# An antibody Fv against a Rhizobiaceae DUF982 domain-containing protein

Target, the DUF982 domain-containing protein: MAEIRKWARPISFVSPLTGDYRTIESASDAIAVLRGAGWPVQAGKQLREARKICVEVIDGKRPPAEARRAFIAAAVEAHVFVKEK

Starting Fv, numbered sequentially along each chain: VH: QVQLVQSGAEVKKPGASVKVSCKASGYTFTDYIMHWVRQAPGQGLEWMGRINPDNGDTKYAPRLQDRVTMTRDTSTSTVYMELSSLRSEDTAVYYCARSEDGAFDYWGQGTTVTVSS VL: DVVMTQSPLSLPVTLGQPASISCKSSQSLLYIDGRNYLNWFQQRPGQSPRRLIYWASKRASGVPDRFSGSGSGTDFTLKISRVEAEDVGVYYCMQTLQSPATFGQGTRLEIK

In silico complex, binder last:
Amino acid sequence: MAEIRKWARPISFVSPLTGDYRTIESASDAIAVLRGAGWPVQAGKQLREARKICVEVIDGKRPPAEARRAFIAAAVEAHVFVKEK
Amino acid sequence: QVQLVQSGAEVKKPGASVKVSCKASGYTFTDYIMHWVRQAPGQGLEWMGRINPDNGDTKYAPRLQDRVTMTRDTSTSTVYMELSSLRSEDTAVYYCARSEDGAFDYWGQGTTVTVSS
Amino acid sequence: DVVMTQSPLSLPVTLGQPASISCKSSQSLLYIDGRNYLNWFQQRPGQSPRRLIYWASKRASGVPDRFSGSGSGTDFTLKISRVEAEDVGVYYCMQTLQSPATFGQGTRLEIK
Repeated sequence: MAEIRKWARPISFVSPLTGDYRTIESASDAIAVLRGAGWPVQAGKQLREARKICVEVIDGKRPPAEARRAFIAAAVEAHVFVKEK
Repeated sequence: QVQLVQSGAEVKKPGASVKVSCKASGYTFTDYIMHWVRQAPGQGLEWMGRINPDNGDTKYAPRLQDRVTMTRDTSTSTVYMELSSLRSEDTAVYYCARSEDGAFDYWGQGTTVTVSS
Repeated sequence: DVVMTQSPLSLPVTLGQPASISCKSSQSLLYIDGRNYLNWFQQRPGQSPRRLIYWASKRASGVPDRFSGSGSGTDFTLKISRVEAEDVGVYYCMQTLQSPATFGQGTRLEIK
């Protein structure tokens, strides 16, 4: 049984490492991407906030929707193309 | 019922250009990256580049960067690959291929381009 | 560029026997997300490539369960548990972790 707290609508984004669409549905998915060396902006304010919020969602301290929004903000900051499915 | 249908075979002379089309159906065209891959006779596969059909963004293989252009038309769900300044070594079968999450899942039937004097 | 090296390049197999194809990459294909960005394709004579395996070990829909992929990092293997006549063709590995995407040279599988 996974402890994944999924947000309602998945996000697709163009991976800055592979150039391909990647789909994520949880703070666990998002944190793995945001910690990756391929993320274009390594010192961004939205990146730091998104990492923090994702950890807090994984820990059950925030609703999943907050991590979803925080990931989108980090992607906008990094010029990573995002679309909702 | 995903389908990628490519334009027909082409015969070209050195120095000319070729434009190959790939019409997508059976899925939301703008949700997947499209790649072009070619295969010279008796040879392996070579990645040429890719296009994001949603915004037109492209990335090309460095060896082809100066000669290849990829475009798309969202109203017809079609991607195009144009290769200029053709040489005999560009003789190949050209494929479009769709991808998601680092996985190529559907390939077009291929378009044979022959470059001969 | 990531160099993909397949072995063997030619693989004659007796019908009904197992086959194994090796693919080695010059750099790790394991990303921080836990996935290996390694694909296997089959190309039957005169046809387009067909996806068999993605993410090193995940079988694509419609691919018989006699096909399996394994490995991580730089060493990967495609196995066919019992070769059938329709398996004749060329098998390619491909990495999609780093641009440009690159393919192995291909392994030609033939029935003895």

Every structure and binding outcome here comes from prediction, and none has been measured.

## CDR-L1 and the surrounding loops

The first candidate, VL R35→Y/Y37→F, is predicted to be strongly deleterious. In the starting design, VL R35 lies near the like-charged target R22, and VL Y37 rests against target T18. Removing a repulsion sounds helpful, but the variant cannot be placed reliably on the target, so there are no new contacts to explain the loss. The starting design remains the parent, the best design so far.

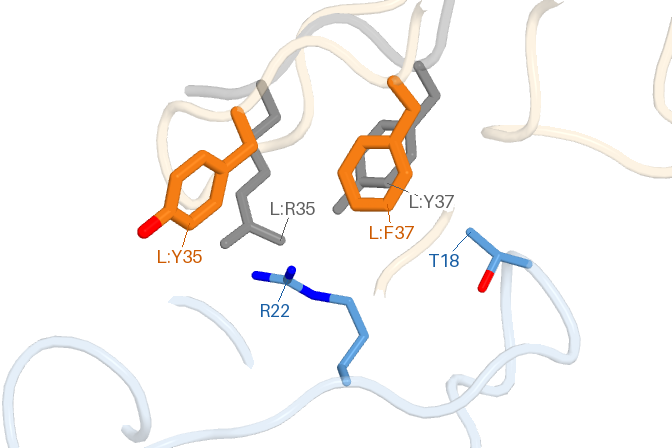
VL R35→Y/Y37→F near target T18 and R22, with old side chains gray, new ones orange and target residues blue. Each close-up shows one of several predicted models, with close polar atoms joined by dashes; the description keeps to bonds found in a majority of the models.

With VH T58→A and VL I32→S/S99→P, predicted affinity rises. VL I32 only grazes target A32, R35 and G36, whereas serine hydrogen-bonds to the backbone of target A32. In CDR-L3, proline meets target T18, where VL S99 had no lasting contact. VH 58 has no steady partner with either residue. Either new contact could explain the gain, and all three substitutions enter the parent.

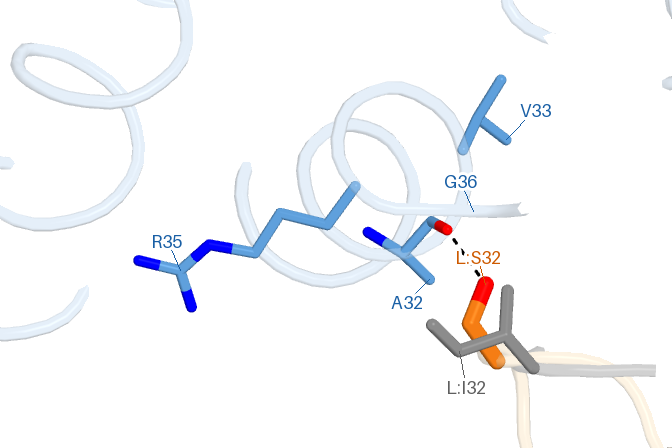
VL I32→S beside target A32, V33, R35 and G36.

Pairing VH Y32→T with VL Y31→W is computed to be unfavorable. VH 32 only brushes target Y21 before and after. The tryptophan keeps the tyrosine's contacts with target L17 and G36, reaches V33 and hydrogen-bonds to the backbone of A37. These richer contacts do not explain the decline, and the parent stands.

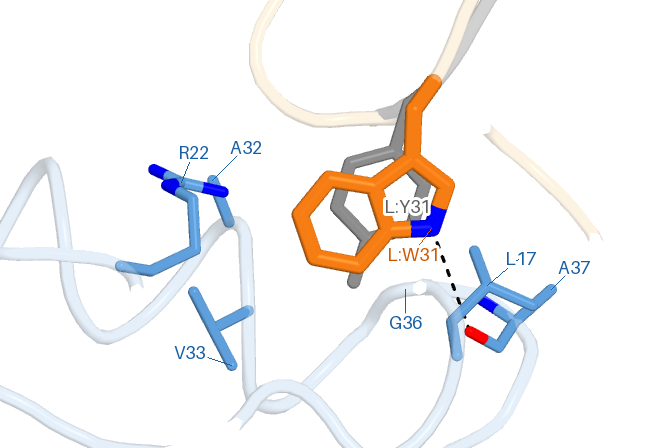
VL Y31→W among target L17, V33, G36 and A37.

## The heavy-chain loops at the target's D20–T23 strand

The candidate carrying VH T30→M/S99→D and VL P99→T is far inferior by the score and is dropped. In the parent, the VH T30 backbone hydrogen-bonds to target K83, VH S99 hydrogen-bonds to target D20, and VL P99 lies against target T18. The variant yields no dependable complex. Aspartate at VH 99 would bring a negative charge up to the acidic target D20, a plausible cause that cannot be separated from the other changes.

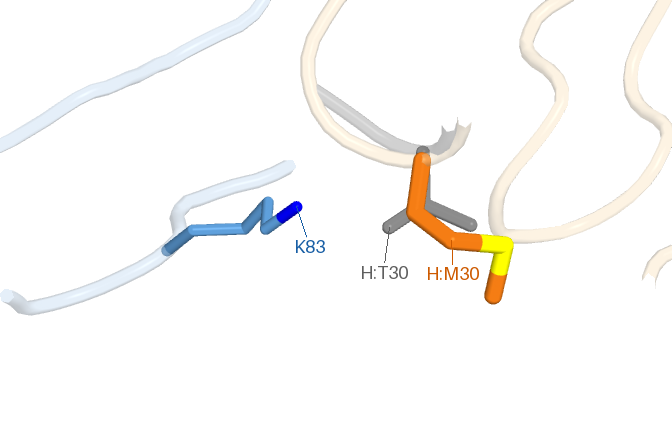
VH T30→M near target K83, with the variant laid onto the parent's pose.

VH A103→V with VL R35→K is predicted to be strongly beneficial. Valine, like alanine, only skims target D20 from CDR-H3, and lysine keeps a positive charge near target R22, so the contacts leave the gain unexplained. The branched valine might steady its loop, or lysine might be easier to accommodate than arginine's broad guanidinium group. Both are carried forward.

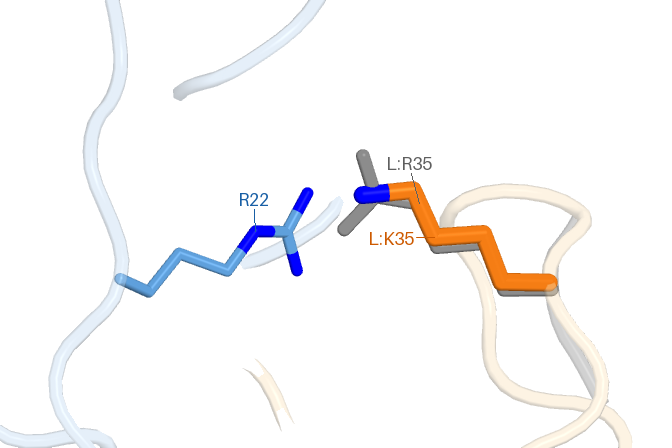
VL R35→K next to target R22.

Next, VH E100→K with VL A101→F is computed to be favorable. VH E100 lies against target Y21 and forms a salt bridge with target K85, while lysine makes only glancing contact with target D20, Y21 and T23. In CDR-L3, phenylalanine reaches target T18, which the short alanine does not.

Nearby, VH D101 trades its salt bridge with target R22 and its backbone hydrogen bond to D20 for a bond to the T23 backbone. At target K83, VH T30 gains a hydrogen bond and VH D54 loses packing. The added aromatic surface and new bonds may outweigh the lost ion pairs, though neither substitution is tested alone. This candidate becomes the parent.

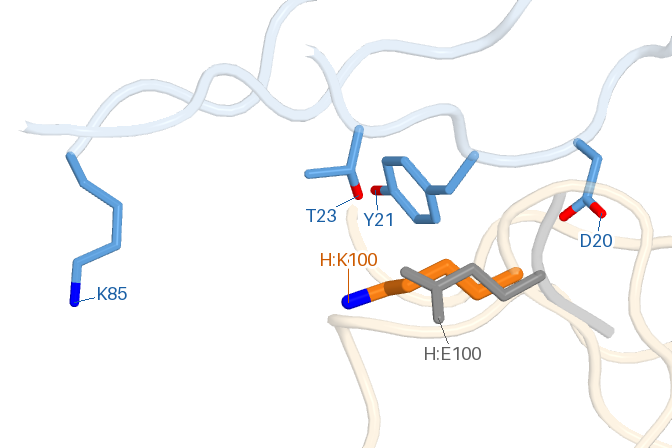
VH E100→K with target D20, Y21, T23 and K85.

For VH I33→Y with VL Y37→W, predicted affinity falls sharply. In CDR-H1, tyrosine retains the isoleucine's contacts with target D20 and Y21 and adds V14. Tryptophan presses against target T18 and R22, where VL Y37 now only grazes R22. VH D101 also gains contact with target R22, but VH D54 loses target F81. The larger rings may shift the fit of the loops, and neither is kept.

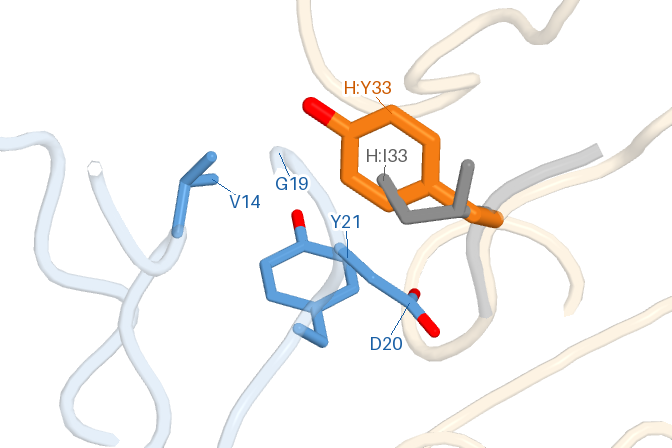
VH I33→Y facing target V14, G19, D20 and Y21.

VH I33→L/D101→Y/G102→A is predicted to be highly deleterious. In the parent, VH I33 sits against target D20 and Y21, VH D101 pairs backbone to backbone with target Y21 and bonds to the T23 backbone, and the VH G102 backbone bonds to target D20. Such bonds need a precise loop shape, which a bulky tyrosine or the loss of flexible glycine could disturb. With no trustworthy model of the bound variant, this remains an inference. The parent is unchanged.

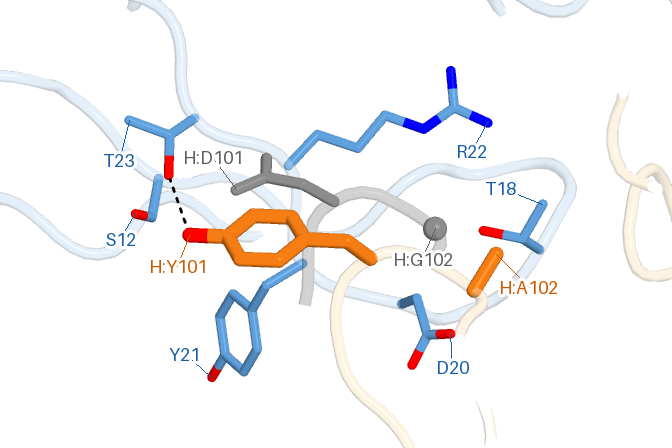
VH D101→Y/G102→A near target T18, D20, Y21, R22 and T23.

## The flanks, around target G36 and F81

Combining VH T30→D with VL S32→Y is computed to be very unfavorable. VH T30 hydrogen-bonds to target K83, and aspartate offers a salt bridge there, plus backbone hydrogen bonds to target Y21 and K83. Tyrosine at VL 32 gives up the serine's hydrogen bond and packing at target A32 and lies against target R35 and G36, while VL Y31 loses its own contact with G36. The light-chain disruption looks the likelier cause, but both substitutions are discarded.

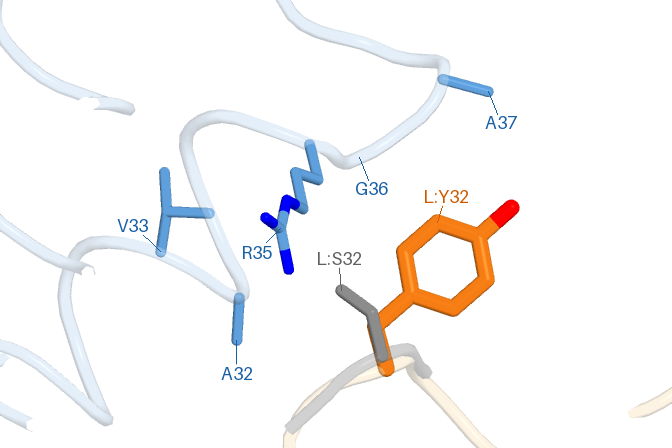
VL S32→Y beside target A32, R35 and G36.

Predicted affinity falls steeply with VH Y32→L/N55→T and VL Y31→W. VH 32 still just brushes target Y21, and VH 55 in CDR-H2 still meets target F81. The tryptophan again adds target V33 and a bond to the A37 backbone, and VH D101 recovers its links to target D20 and R22. Against that, VH T30 loses its bond to target K83, VH D54 its contact with F81, and VL D33 its packing against R22. The parent is retained. Both candidates with VL W31 also replace VH Y32, so either position could be responsible.

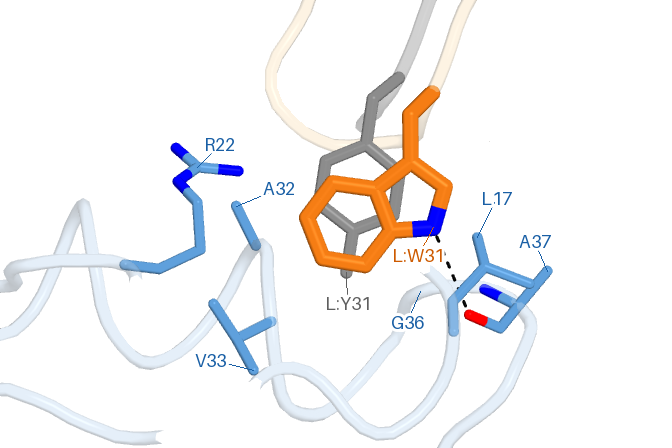
VL Y31→W with target L17, R22, V33, G36 and A37.

VL Y31→I/L97→I is markedly inferior by the score and is set aside. Both parent residues lie against target L17. Isoleucine at VL 31 keeps that contact but loses target G36, and isoleucine at VL 97 only skims target L17 and T18. VL Y37 gains target T18 and VL K35 moves clear of target R22, yet VH R50 and N52 lose packing against target G19 and Y21, respectively. Shape, beyond hydrophobicity alone, seems to matter around target L17.

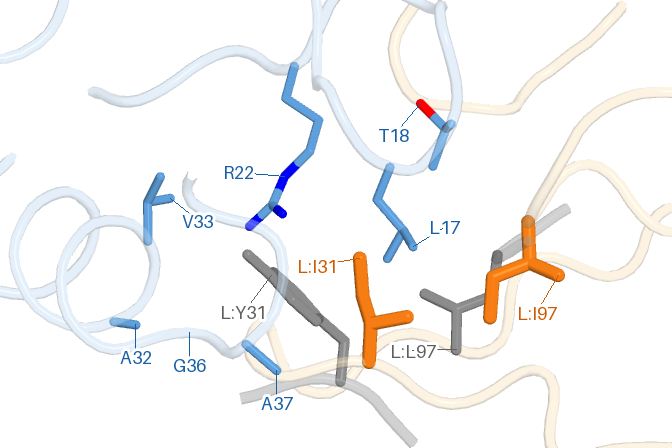
VL Y31→I/L97→I around target L17, T18 and G36.

## The CDR3 loops and their neighbors, around target T18 and D20

VH D31→V/S99→L with VL P99→S is predicted to be severely deleterious. These substitutions remove the carboxylate that pairs with target K83, the hydroxyl that bonds to target D20 and the ring that rests on target T18. No reliable bound arrangement emerges, but hydrophobic side chains would plausibly leave those charged target residues poorly compensated. None is carried forward.

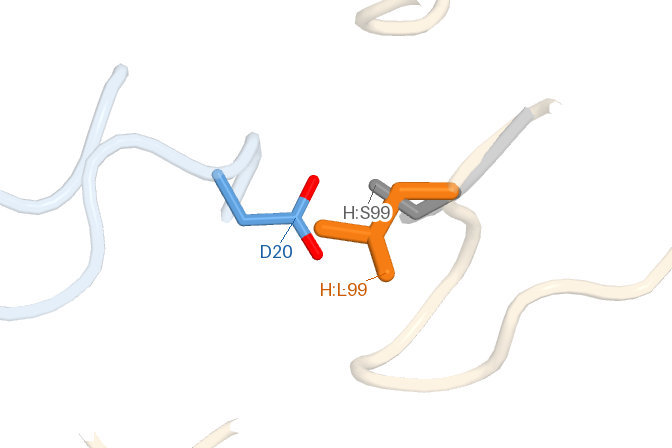
VH S99→L near target D20, with the variant overlaid on the parent's pose.

VH I33→L with VL T96→Q is computed to be strongly unfavorable. Leucine contacts target D20 and Y21 as isoleucine does. Glutamine replaces a faint contact with target T18 by a hydrogen bond to target D20, and VH D101 gains packing against target R22. Nothing in these contacts accounts for so large a loss, and the parent stays.

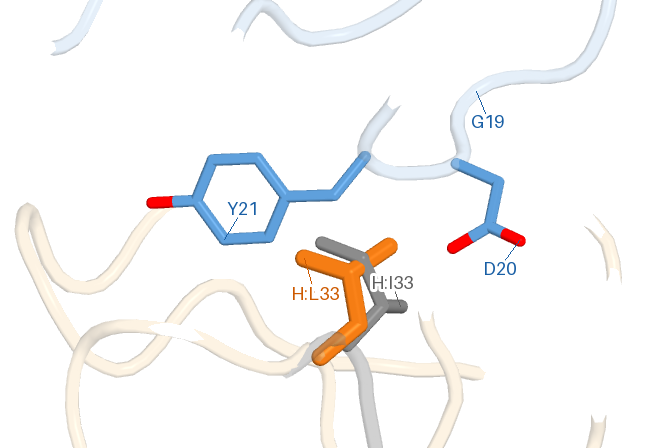
VH I33→L facing target G19, D20 and Y21.

VH V103→A with VL S32→I restores two starting residues, and predicted affinity falls a long way. VH 103 stays in marginal contact with target D20. Isoleucine still touches target A32 but has no hydroxyl to bond to its backbone, while VH N52 loses packing against target Y21 and VL Y31 against target G36. The result supports keeping the parent's valine and serine, without showing which matters more.

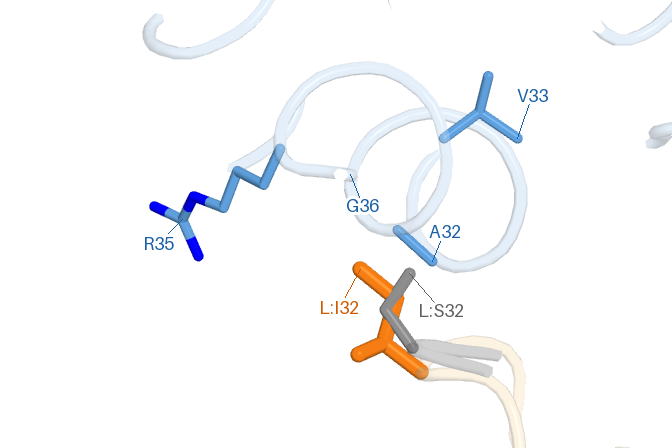
VL S32→I beside target A32, V33, R35 and G36.

The candidate with VH G102→H and VL S32→W is far inferior by the score. Histidine preserves the backbone bond to target D20, adds a hydrogen bond to target T18, and lies against T18, D20 and R22. Tryptophan leaves target A32 for G36. Although VL Y37 gains target T18, packing is lost between VH N52 and target Y21, VL Y31 and target G36, and VL D33 and target R22. Bulk at these small positions may displace neighboring contacts, and the parent is kept.

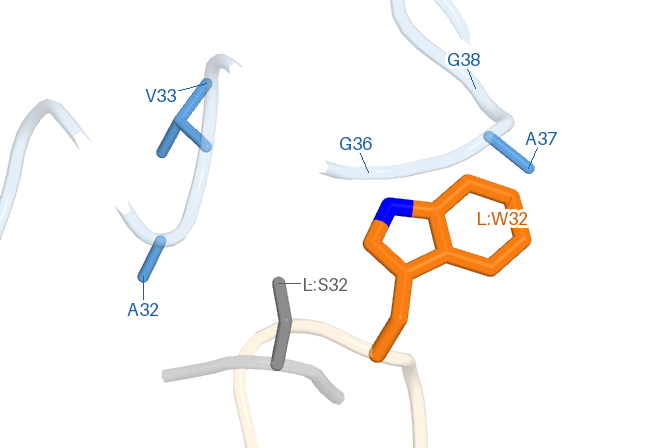
VL S32→W near target A32, V33, G36, A37 and G38.

VH N55→M with VL P99→L is predicted to be deleterious and is not adopted. Each position keeps its partner, target F81 and T18 respectively. However, VH R50 moves its hydrogen bond from the backbone of target G19 to that of T18, VH T30 loses its bond to target K83, and VH D54 loses target F81. A longer side chain in CDR-H2, or the loss of proline's rigidity in CDR-L3, could underlie this shift.

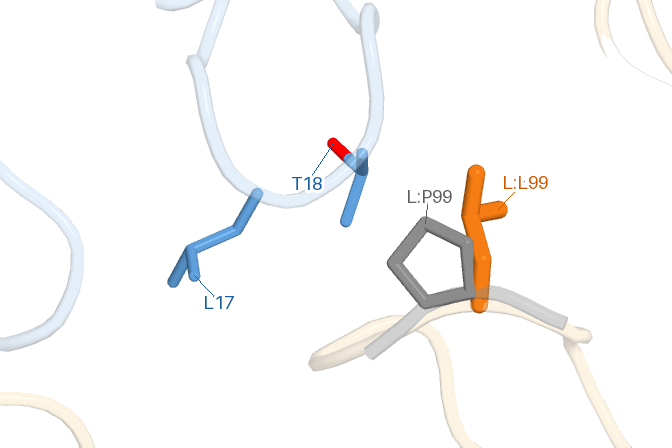
VL P99→L next to target L17 and T18.

## The whole interface

The best design carries VH T58→A/E100→K/A103→V and VL I32→S/R35→K/S99→P/A101→F. Its predicted affinity is far above that of the start, and its interface is modelled with confidence.

Final Fv: VH: QVQLVQSGAEVKKPGASVKVSCKASGYTFTDYIMHWVRQAPGQGLEWMGRINPDNGDAKYAPRLQDRVTMTRDTSTSTVYMELSSLRSEDTAVYYCARSKDGVFDYWGQGTTVTVSS VL: DVVMTQSPLSLPVTLGQPASISCKSSQSLLYSDGKNYLNWFQQRPGQSPRRLIYWASKRASGVPDRFSGSGSGTDFTLKISRVEAEDVGVYYCMQTLQPPFTFGQGTRLEIK

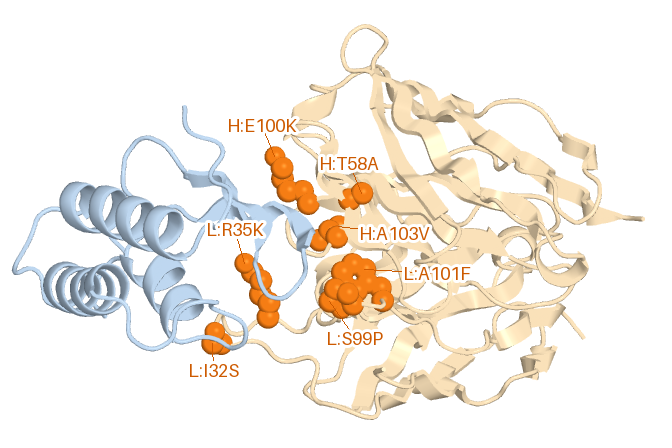
The final complex, with the target pale blue, the binder pale orange and side chains that differ from the start as orange spheres.

The predictions favor a closely fitted, largely polar grip on the target's G19–T23 strand. VH R50 bonds to the target G19 backbone, VH N52 to Y21 and the small VH S99 to D20. VH D101 and G102 supply backbone hydrogen bonds, with the branched VH I33 packed alongside. On one flank, target K83 is met by the hydroxyl-bearing VH T30 and the acidic VH D31 and D54, while VH D54 and N55 cover target F81.

In the light chain, the predictions favor nonpolar surfaces around the target's L17–T18 loop: VL Y31 and L97 against L17, and VL P99 and F101 against T18. They also favor a small hydrogen-bond donor at VL 32 for the target A32 backbone, and the best design keeps the acidic VL D33 opposite target R22. VH V103 and VL K35 are favored as a pair, for reasons the contacts do not reveal.

Since every candidate combines substitutions, the cautions are inferences. The predictions argue against bulk at VL 32, acidic or hydrophobic replacements for VH S99, and exchanging VH I33, VH G102, VL Y31 or VL Y37. Larger side chains that add local contacts often coincide with lost contacts elsewhere, so the predictions favor preserving the fit of the whole interface.